Designing a minibinder for a MarR family transcriptional regulator

This site on a MarR family transcriptional regulator poses a problem of mixed chemistry. Its leucines and prolines offer nonpolar surface to cover, but they lie among acidic and basic side chains and exposed backbone groups, which need either water or a polar partner. A binder has to shield the one without stranding the other.

Target sequence: MKPQDIVVLAKLIVTGDEDYTQMVLSETLHLSQSEISNSLARSVYSGLLINNGKQVNRQPFFDFIQFGLRVVFPQKPGPIVRGIPTAHSAPPLVDSILGASTYVWPYAKGRARGESIAPLYPTVPKATLLNGEFYEMLALIDAVRVGRNREKNLALEHLEKRIL

The starting binder, 77 residues in three helices: MSYLDEMKELFNKRAKKFNKKKRKELEAIGKKLLSKVEKAAEKGGDSEEDDKEYLRVKAKIQRELERAFREIGKREQ

Predicted complex (target, then binder):
């Protein structure tokens, strides 16, 4: 499993895998068609994709986010930079979490300032610019990956509804 | 240059992959929706609530932008 596999699987859930070709996934995620194909093949092999690669195996994917994500792809907050809010600093959690420091994906043209969180894959900030549902999904996944117990548990409540 | 300018650039680049009629419709939709993000951004920075409202408006508009591509893309000629 590579970190972009999580990004691809999340995209399939958000948009419905029957609505998108591999070419559209490549364009919107800013990954080569070869990398999209390889990512899908890895997920078929591991059982995270079923129905001939057309359907996310939602329970195993959610279980990985809940129990595996933080230990396989760890991230600690870095220096304050310009960027795009993520984790508890993005919708929907931004309405529920008060008093916490701002976390951002580094992005030179970003409007917010906060502690840097490396995204799961470098193209994530750009890939979410035109898709609010995808933005919220990846921010919730980041809240599980990098948050304290309160942020993580709230994020899992939201992710349960969106994934399962 | 700016965050909003990059959103406009990416939207228009994606719209170019559609035929001329669909592209014109998408460009009109994009102009209207992104102007709403610009207006919300002008209020951002005045207070914490204005910053949160900007994020809510932006997320809502980002959903509408993606919906436009899907709906226009589904149409036959």

Every structure here is a prediction, and every statement about binding is inferred from those predictions, with nothing measured. Each variant is made from the baseline, the best design so far, and compared with it.

1. Binder Met7, in helix 1, rests against target Leu129. What does Met7 to Arg do? Predicted affinity falls, and the baseline keeps methionine. The variant has no reliable placement on the target, so its contacts are unknown, but a charged group is plausibly a poor neighbor for leucine.

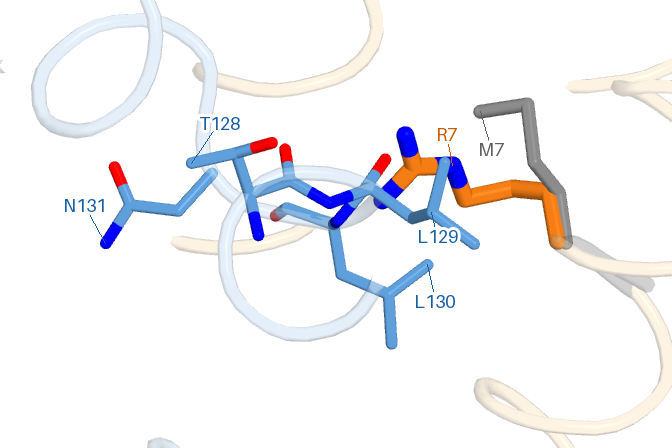
Met7 to Arg, overlaid on the baseline pose, with the old side chain gray, the new one orange and target Thr128, Leu129, Leu130 and Asn131 blue. Throughout, dashed lines are the polar contacts of just the one model drawn; the description keeps to bonds found in a majority of the models.

2. The backbone of binder Ala41, in helix 2, hydrogen-bonds to target Arg111, while Glu66, in helix 3, touches target Asn131. How do Ala41 to Leu and Glu66 to Arg fare together? The pair underperforms in silico and is dropped. No dependable bound arrangement emerges, and the added bulk, the charge reversal or both could be responsible.

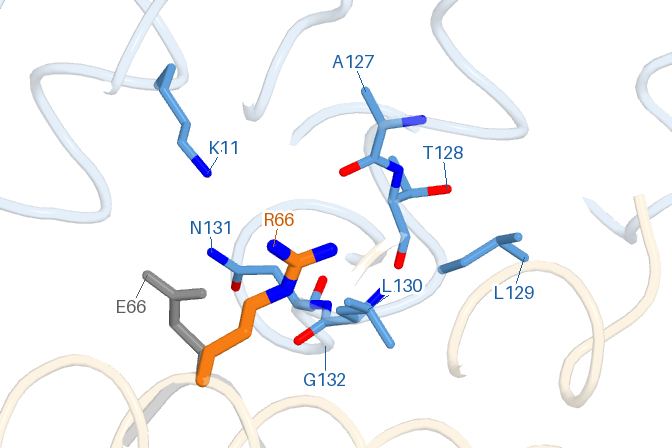
Glu66 to Arg, overlaid on the baseline pose near target Leu130, Asn131 and Gly132.

3. Binder Glu6, in helix 1, hydrogen-bonds to target Tyr107, forms a salt bridge with Lys109 and touches Leu129. What follows from Glu6 to Phe? The substitution is expected to reduce affinity, so glutamate stays. How the variant would sit is uncertain, though a large, rigid ring may be hard to accommodate here.

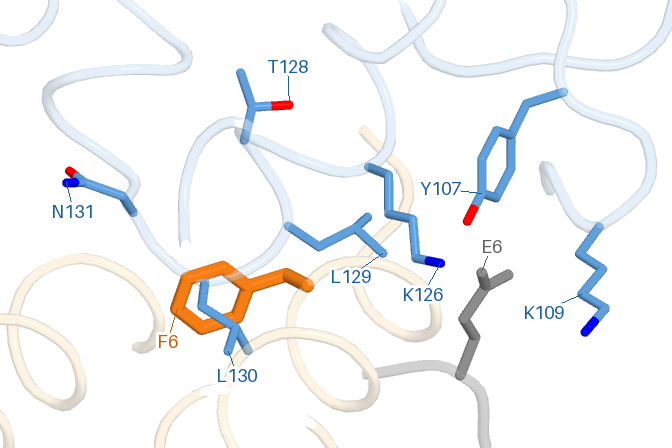
Glu6 to Phe, overlaid on the baseline pose near target Tyr107, Lys109 and Leu129.

4. Binder Arg14, in helix 1, only grazes target Thr28, and Arg70, in helix 3, skims target Val14, Thr15 and Asp19. What is the effect of Arg14 to Ala with Arg70 to Leu? The combination is disfavored by the calculation, and both arginines remain. The variant finds no convincing position on the target, and such faint original contacts do not explain why.

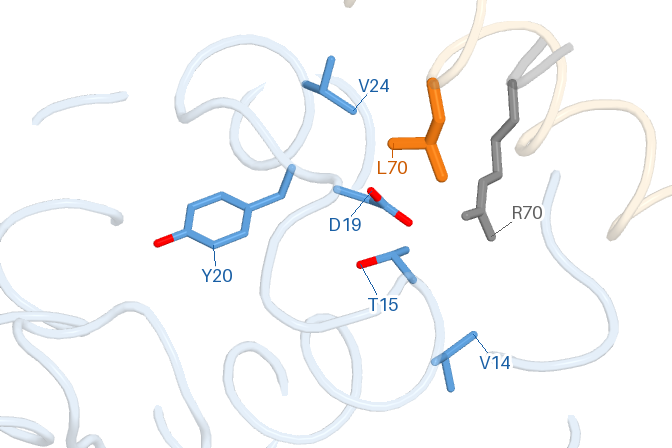
Arg70 to Leu, with target Val14, Thr15 and Asp19.

5. Binder Gly44, in the loop between helices 2 and 3, hydrogen-bonds through its backbone to target Arg111. How does the complex respond to Gly44 to Tyr? Predicted affinity rises sharply, and this variant becomes the baseline. Tyr44 keeps the backbone bond, and neighboring Gly45 now bonds to the same arginine, while binder Gln62 loses its packing against target Gly132. The ring has no evident target partner. One inference is that replacing flexible glycine settles the loop into a shape that presents its backbone to the arginine.

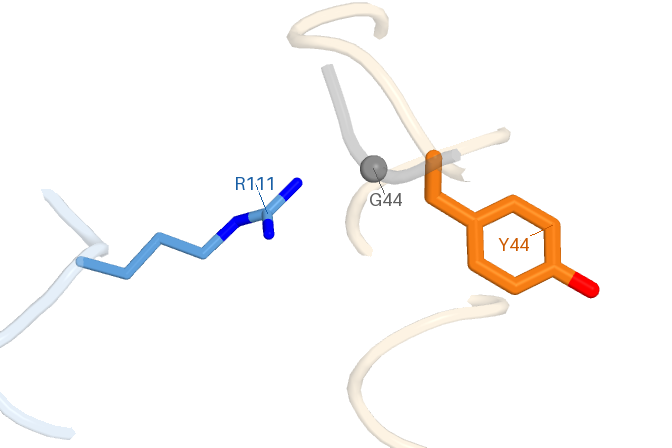
Gly44 to Tyr, with target Arg111.

6. Binder Ala59, in helix 3, touches target Pro91. What comes of Ala59 to Val? It is predicted to stabilize the complex and is carried forward. Valine still meets target Pro91 and also reaches Gly132, Tyr135 and Glu136, so its extra methyl groups probably fill space that alanine leaves empty.

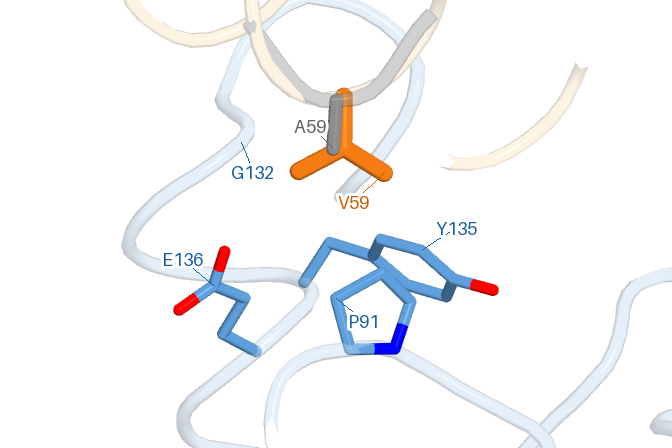
Ala59 to Val, among target Pro91, Gly132, Tyr135 and Glu136.

7. Binder Asp51, in helix 3, forms a salt bridge with target Arg111. Where does Asp51 to Met lead? Predicted affinity is about the same, and the baseline stands. Methionine lies against target Arg111 and Ala112, binder Asp46 takes over the salt bridge, and binder Leu55 loses touch with target Tyr135. The neighboring acid may compensate for the one removed.

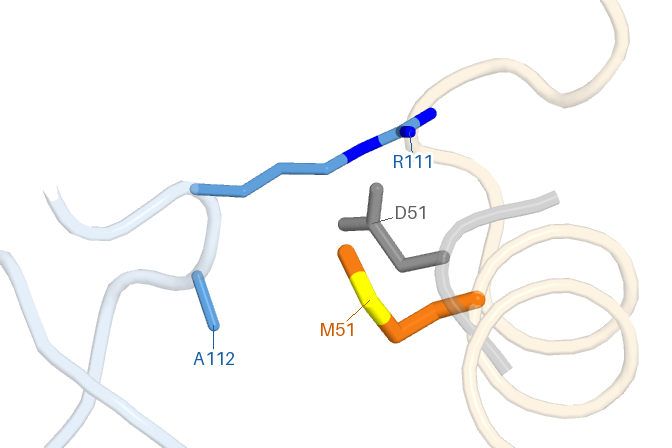
Asp51 to Met, with target Arg111 and Ala112.

8. Binder Leu10, in helix 1, nestles against target Lys126, Leu129 and Leu130, while Leu55, in helix 3, covers target Pro85, Pro91 and Tyr135. What happens with Leu10 to Arg and Leu55 to Ala? Together they are predicted to destabilize the complex, so both leucines stay. Arg10 trades target Leu129 for His30 and brings its positive charge close to that of Lys126. Ala55 reaches only target Pro91. Repulsion and lost nonpolar contact are both plausible causes, and this variant cannot separate them.

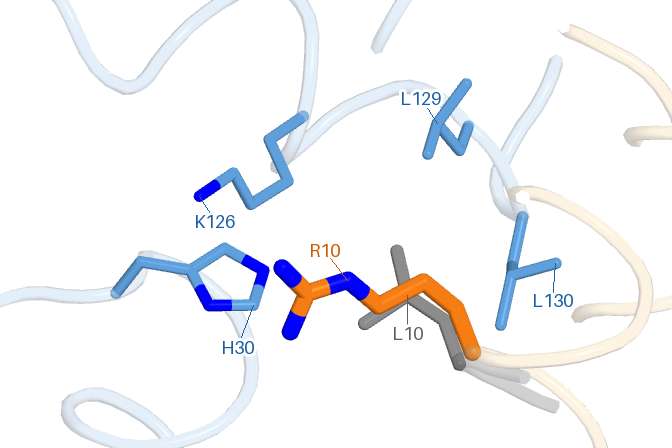
Leu10 to Arg, with target His30, Lys126, Leu129 and Leu130.

9. Binder Leu65, in helix 3, just brushes target Leu130. Does Leu65 to Ile make a difference? The calculation has no clear preference, and leucine is retained. Isoleucine meets target Leu130 more fully, but apparently a closer contact need not bring a net gain.

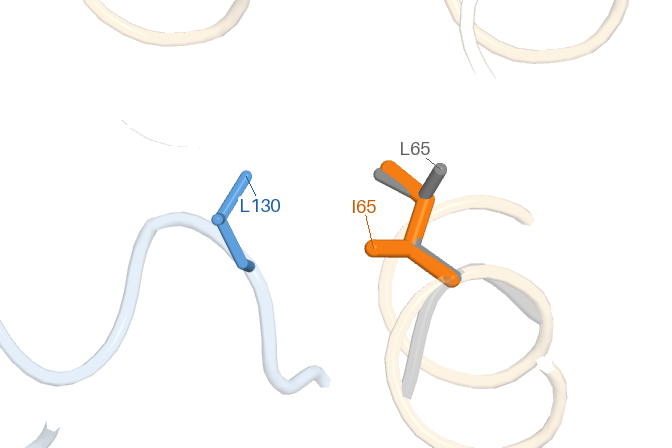
Leu65 to Ile, with target Leu130.

10. Binder Tyr3, in helix 1, contacts target Ile84, Tyr107, Lys109 and Leu129, and Arg56, in helix 3, forms a salt bridge with target Asp95. How do Tyr3 to Glu and Arg56 to Lys compare with that arrangement? The variant outperforms the baseline in silico and replaces it. Glu3 gives up target Ile84 but keeps the other neighbors, while Lys56 preserves the salt bridge and lies along target Val94 and Asp95. An acid may suit the surroundings of target Lys109, or the new lysine may fit more snugly, but neither substitution can be credited alone.

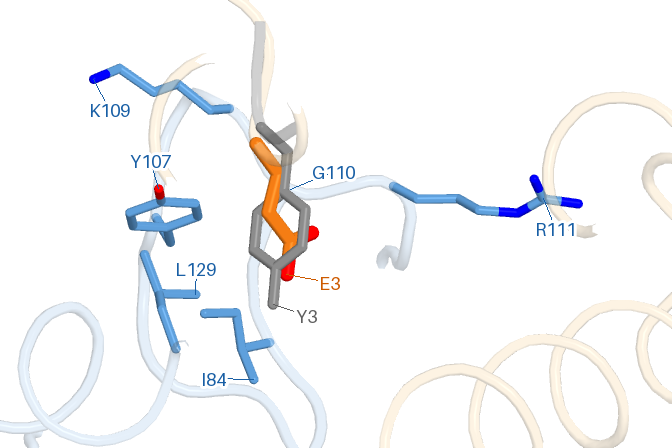
Tyr3 to Glu, with target Ile84, Tyr107, Lys109 and Leu129.

11. Binder Arg70 now hydrogen-bonds to the backbone of target Val14, touches Thr15 and forms a salt bridge with Glu133. What does Arg70 to Ser change? Predicted affinity holds roughly level, leaving the baseline in place. Serine makes no lasting target contact. The arginine's interactions may only just repay the cost of taking a flexible, charged side chain away from water.

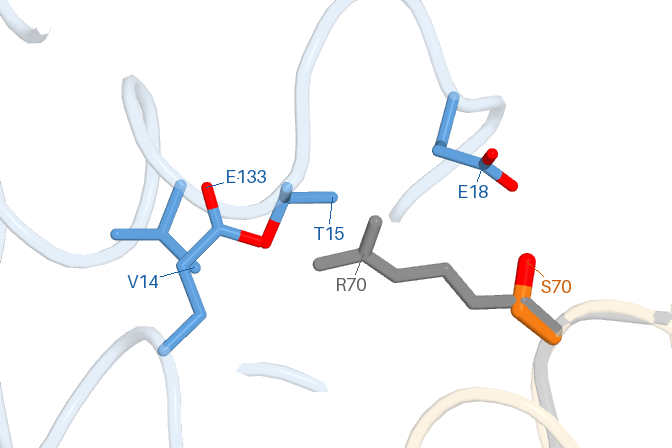
Arg70 to Ser, with target Val14, Thr15, Glu18 and Glu133.

12. Binder Leu55 sits against target Pro85, Pro91 and Tyr135. How does Leu55 to Ile fare? It performs about equally in silico and is not adopted. Isoleucine meets the same residues, suggesting that this patch accepts either shape of a similarly sized nonpolar side chain.

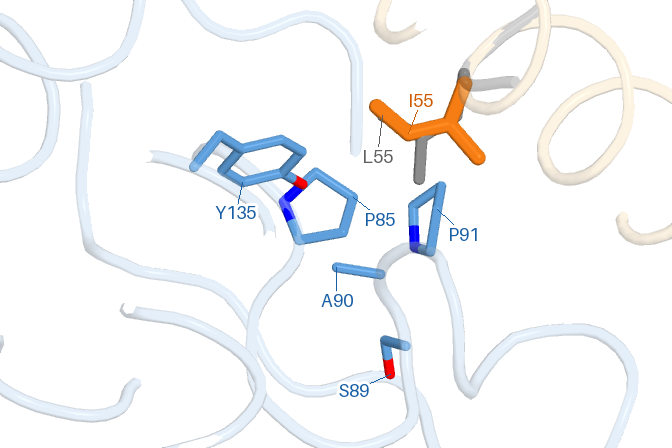
Leu55 to Ile, with target Pro85, Pro91 and Tyr135.

13. Binder Phe69, in helix 3, makes glancing contact with target Leu130. What results from Phe69 to Val? Little change in affinity is expected, and phenylalanine stays. Valine has no consistent target partner, which fits a peripheral role. Elsewhere, target Lys109 gains a hydrogen bond to the backbone of binder Met1, but loses its contact with binder Glu3 and its salt bridge with Glu6. The backbone bond between binder Glu66 and target Leu130 also disappears.

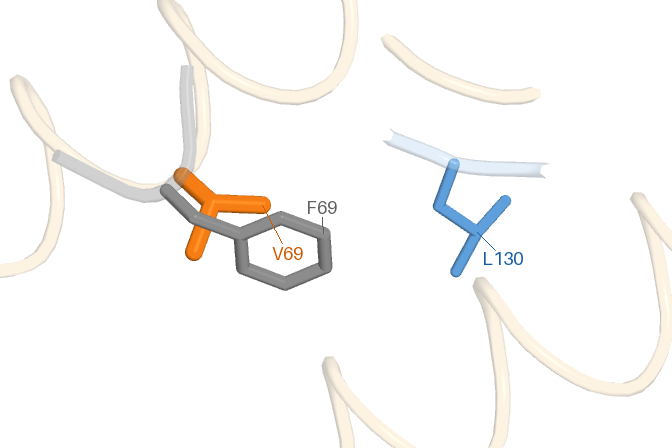
Phe69 to Val, with target Leu130.

14. Binder Glu6 still has its hydrogen bond to target Tyr107, salt bridge with Lys109 and contact with Leu129. What about Glu6 to Leu? Predicted affinity scarcely moves, and the baseline is unchanged. Leucine rests on target Tyr107 and Leu129 without the polar bonds. The backbone of binder Met1 bonds to target Tyr107, and binder Glu3 shifts from target Tyr107 and Lys109 to Ile84. The charge thus seems dispensable, and phenylalanine's earlier result may reflect its bulk or the different baseline.

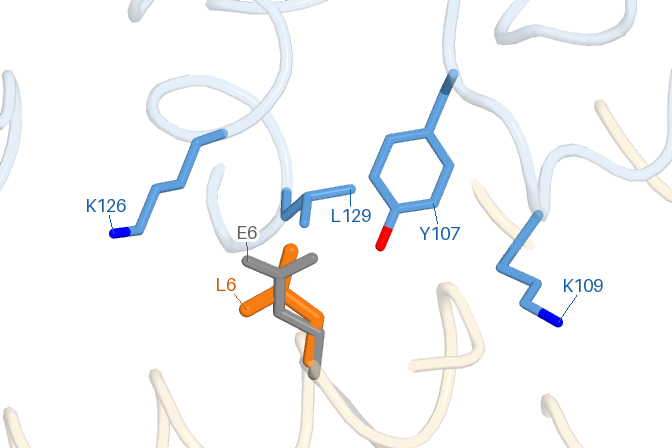
Glu6 to Leu, with target Tyr107, Lys109, Lys126 and Leu129.

15. Binder Glu6 engages target Tyr107, Lys109 and Leu129, while binder Glu66 touches target Asn131 and shares a backbone hydrogen bond with Leu130. What do Glu6 to Pro and Glu66 to Asp do together? The calculation rates them about even with the baseline, which is kept. Pro6 leans on target Tyr107 and Lys109, and Asp66 adds a hydrogen bond to target Asn131. Binder Glu3 swaps its packing for bonds to the backbone of target Lys109 and Arg111, and binder Arg70 gains one to that of target Thr15. Proline may be tolerated because it lies near the start of the helix.

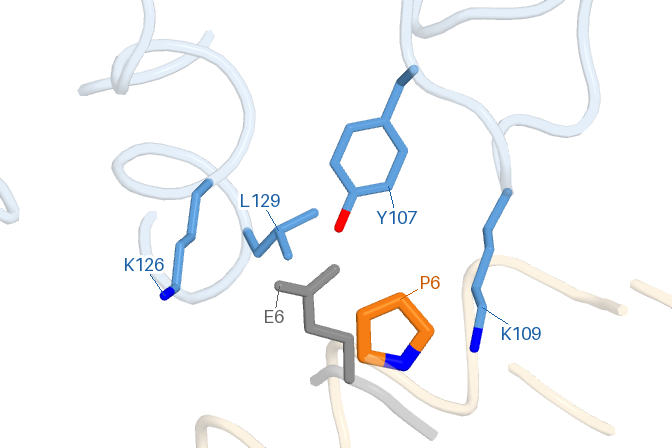
Glu6 to Pro, with target Tyr107, Lys109, Lys126 and Leu129.

16. Binder Val59 sits among target Pro91, Gly132, Tyr135 and Glu136. How does Val59 to Lys play out beside that glutamate? Predicted affinity falls steeply, and valine remains. Lysine forms a salt bridge with target Glu136 and still touches Pro91, but loses Gly132 and Tyr135. Contacts also shift at binder Glu3 and Gln62, and binder Asp51 loses its salt bridge with target Arg111. The new ion pair probably cannot pay for putting a long, charged chain in a space suited to a compact, nonpolar one.

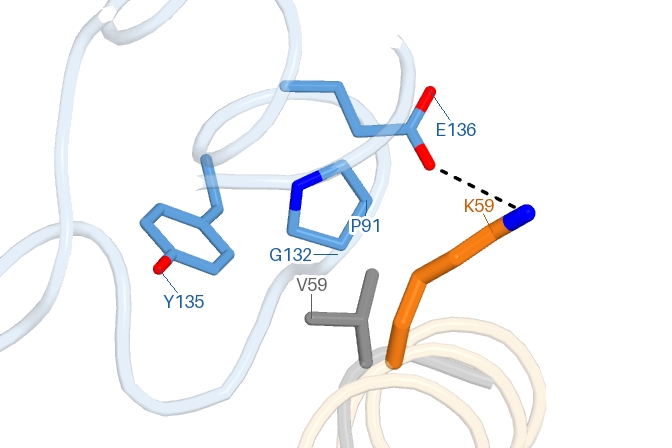
Val59 to Lys, among target Pro91, Gly132, Tyr135 and Glu136.

17. Binder Tyr54, in helix 3, lies against target Arg111. What is the effect of Tyr54 to Phe? The two are nearly indistinguishable in silico, so tyrosine is retained. Phenylalanine keeps the contact, suggesting that the ring supplies it and the hydroxyl adds little.

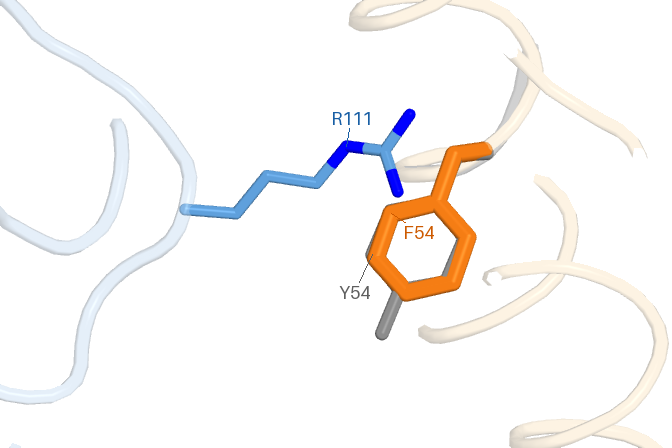
Tyr54 to Phe, with target Arg111.

18. Binder Glu6 bonds with target Tyr107 and Lys109 and touches Leu129. What does shortening it, Glu6 to Asp, bring? Affinity is expected to stay much the same, and glutamate is kept. Aspartate no longer reaches target Leu129 but preserves the hydrogen bond and salt bridge, so the shorter acid appears sufficient. Binder Glu3 picks up target Ile84 and exchanges its packing against Lys109 for a backbone bond.

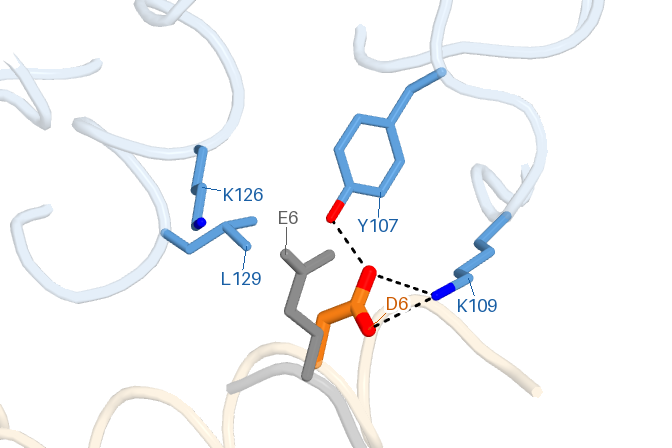
Glu6 to Asp, with target Tyr107, Lys109, Lys126 and Leu129.

The best design overall is variant 10, which carries Tyr3 to Glu, Gly44 to Tyr, Arg56 to Lys and Ala59 to Val. It far outperforms the starting binder in silico, and its interface is predicted with confidence.

Final sequence: MSELDEMKELFNKRAKKFNKKKRKELEAIGKKLLSKVEKAAEKYGDSEEDDKEYLKVKVKIQRELERAFREIGKREQ

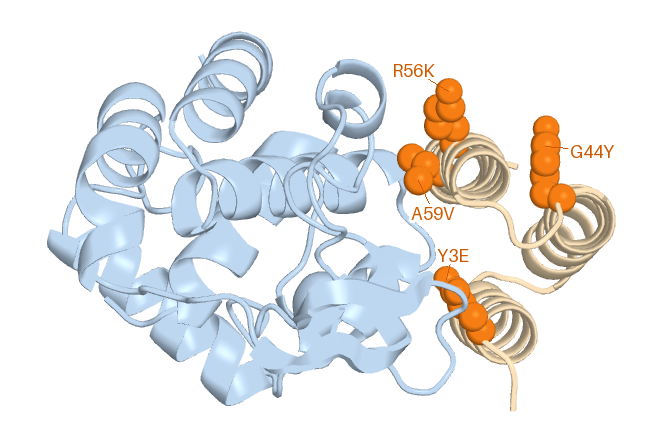
The whole final complex, with the target pale blue, the binder pale orange and the side chains that differ from the start as orange spheres.

The predictions favor a binder that meets the target's nonpolar patches with nonpolar side chains. Binder Met7, Leu10 and Phe11 cover target Leu129 and Leu130. Around target Pro91 and Tyr135, binder position 55 takes leucine or isoleucine, and position 59 does better with valine than with alanine. The largest predicted gain comes from tyrosine at binder position 44, in a loop whose backbone holds target Arg111, alongside an acid and an aromatic ring from helix 3.

The polar contacts look more forgiving. Binder Glu3 and Lys56 are favored as a pair, and on that baseline position 6 accepts either acid or leucine, while position 70 can give up its salt bridge. The calculations argue against positive charge at binder position 7 and especially 59, even with a salt bridge on offer there, and against phenylalanine at position 6, at least in the starting design. They also disfavor Arg10 with Ala55, Leu41 with Arg66, and Ala14 with Leu70, although these binder substitutions are judged only as pairs.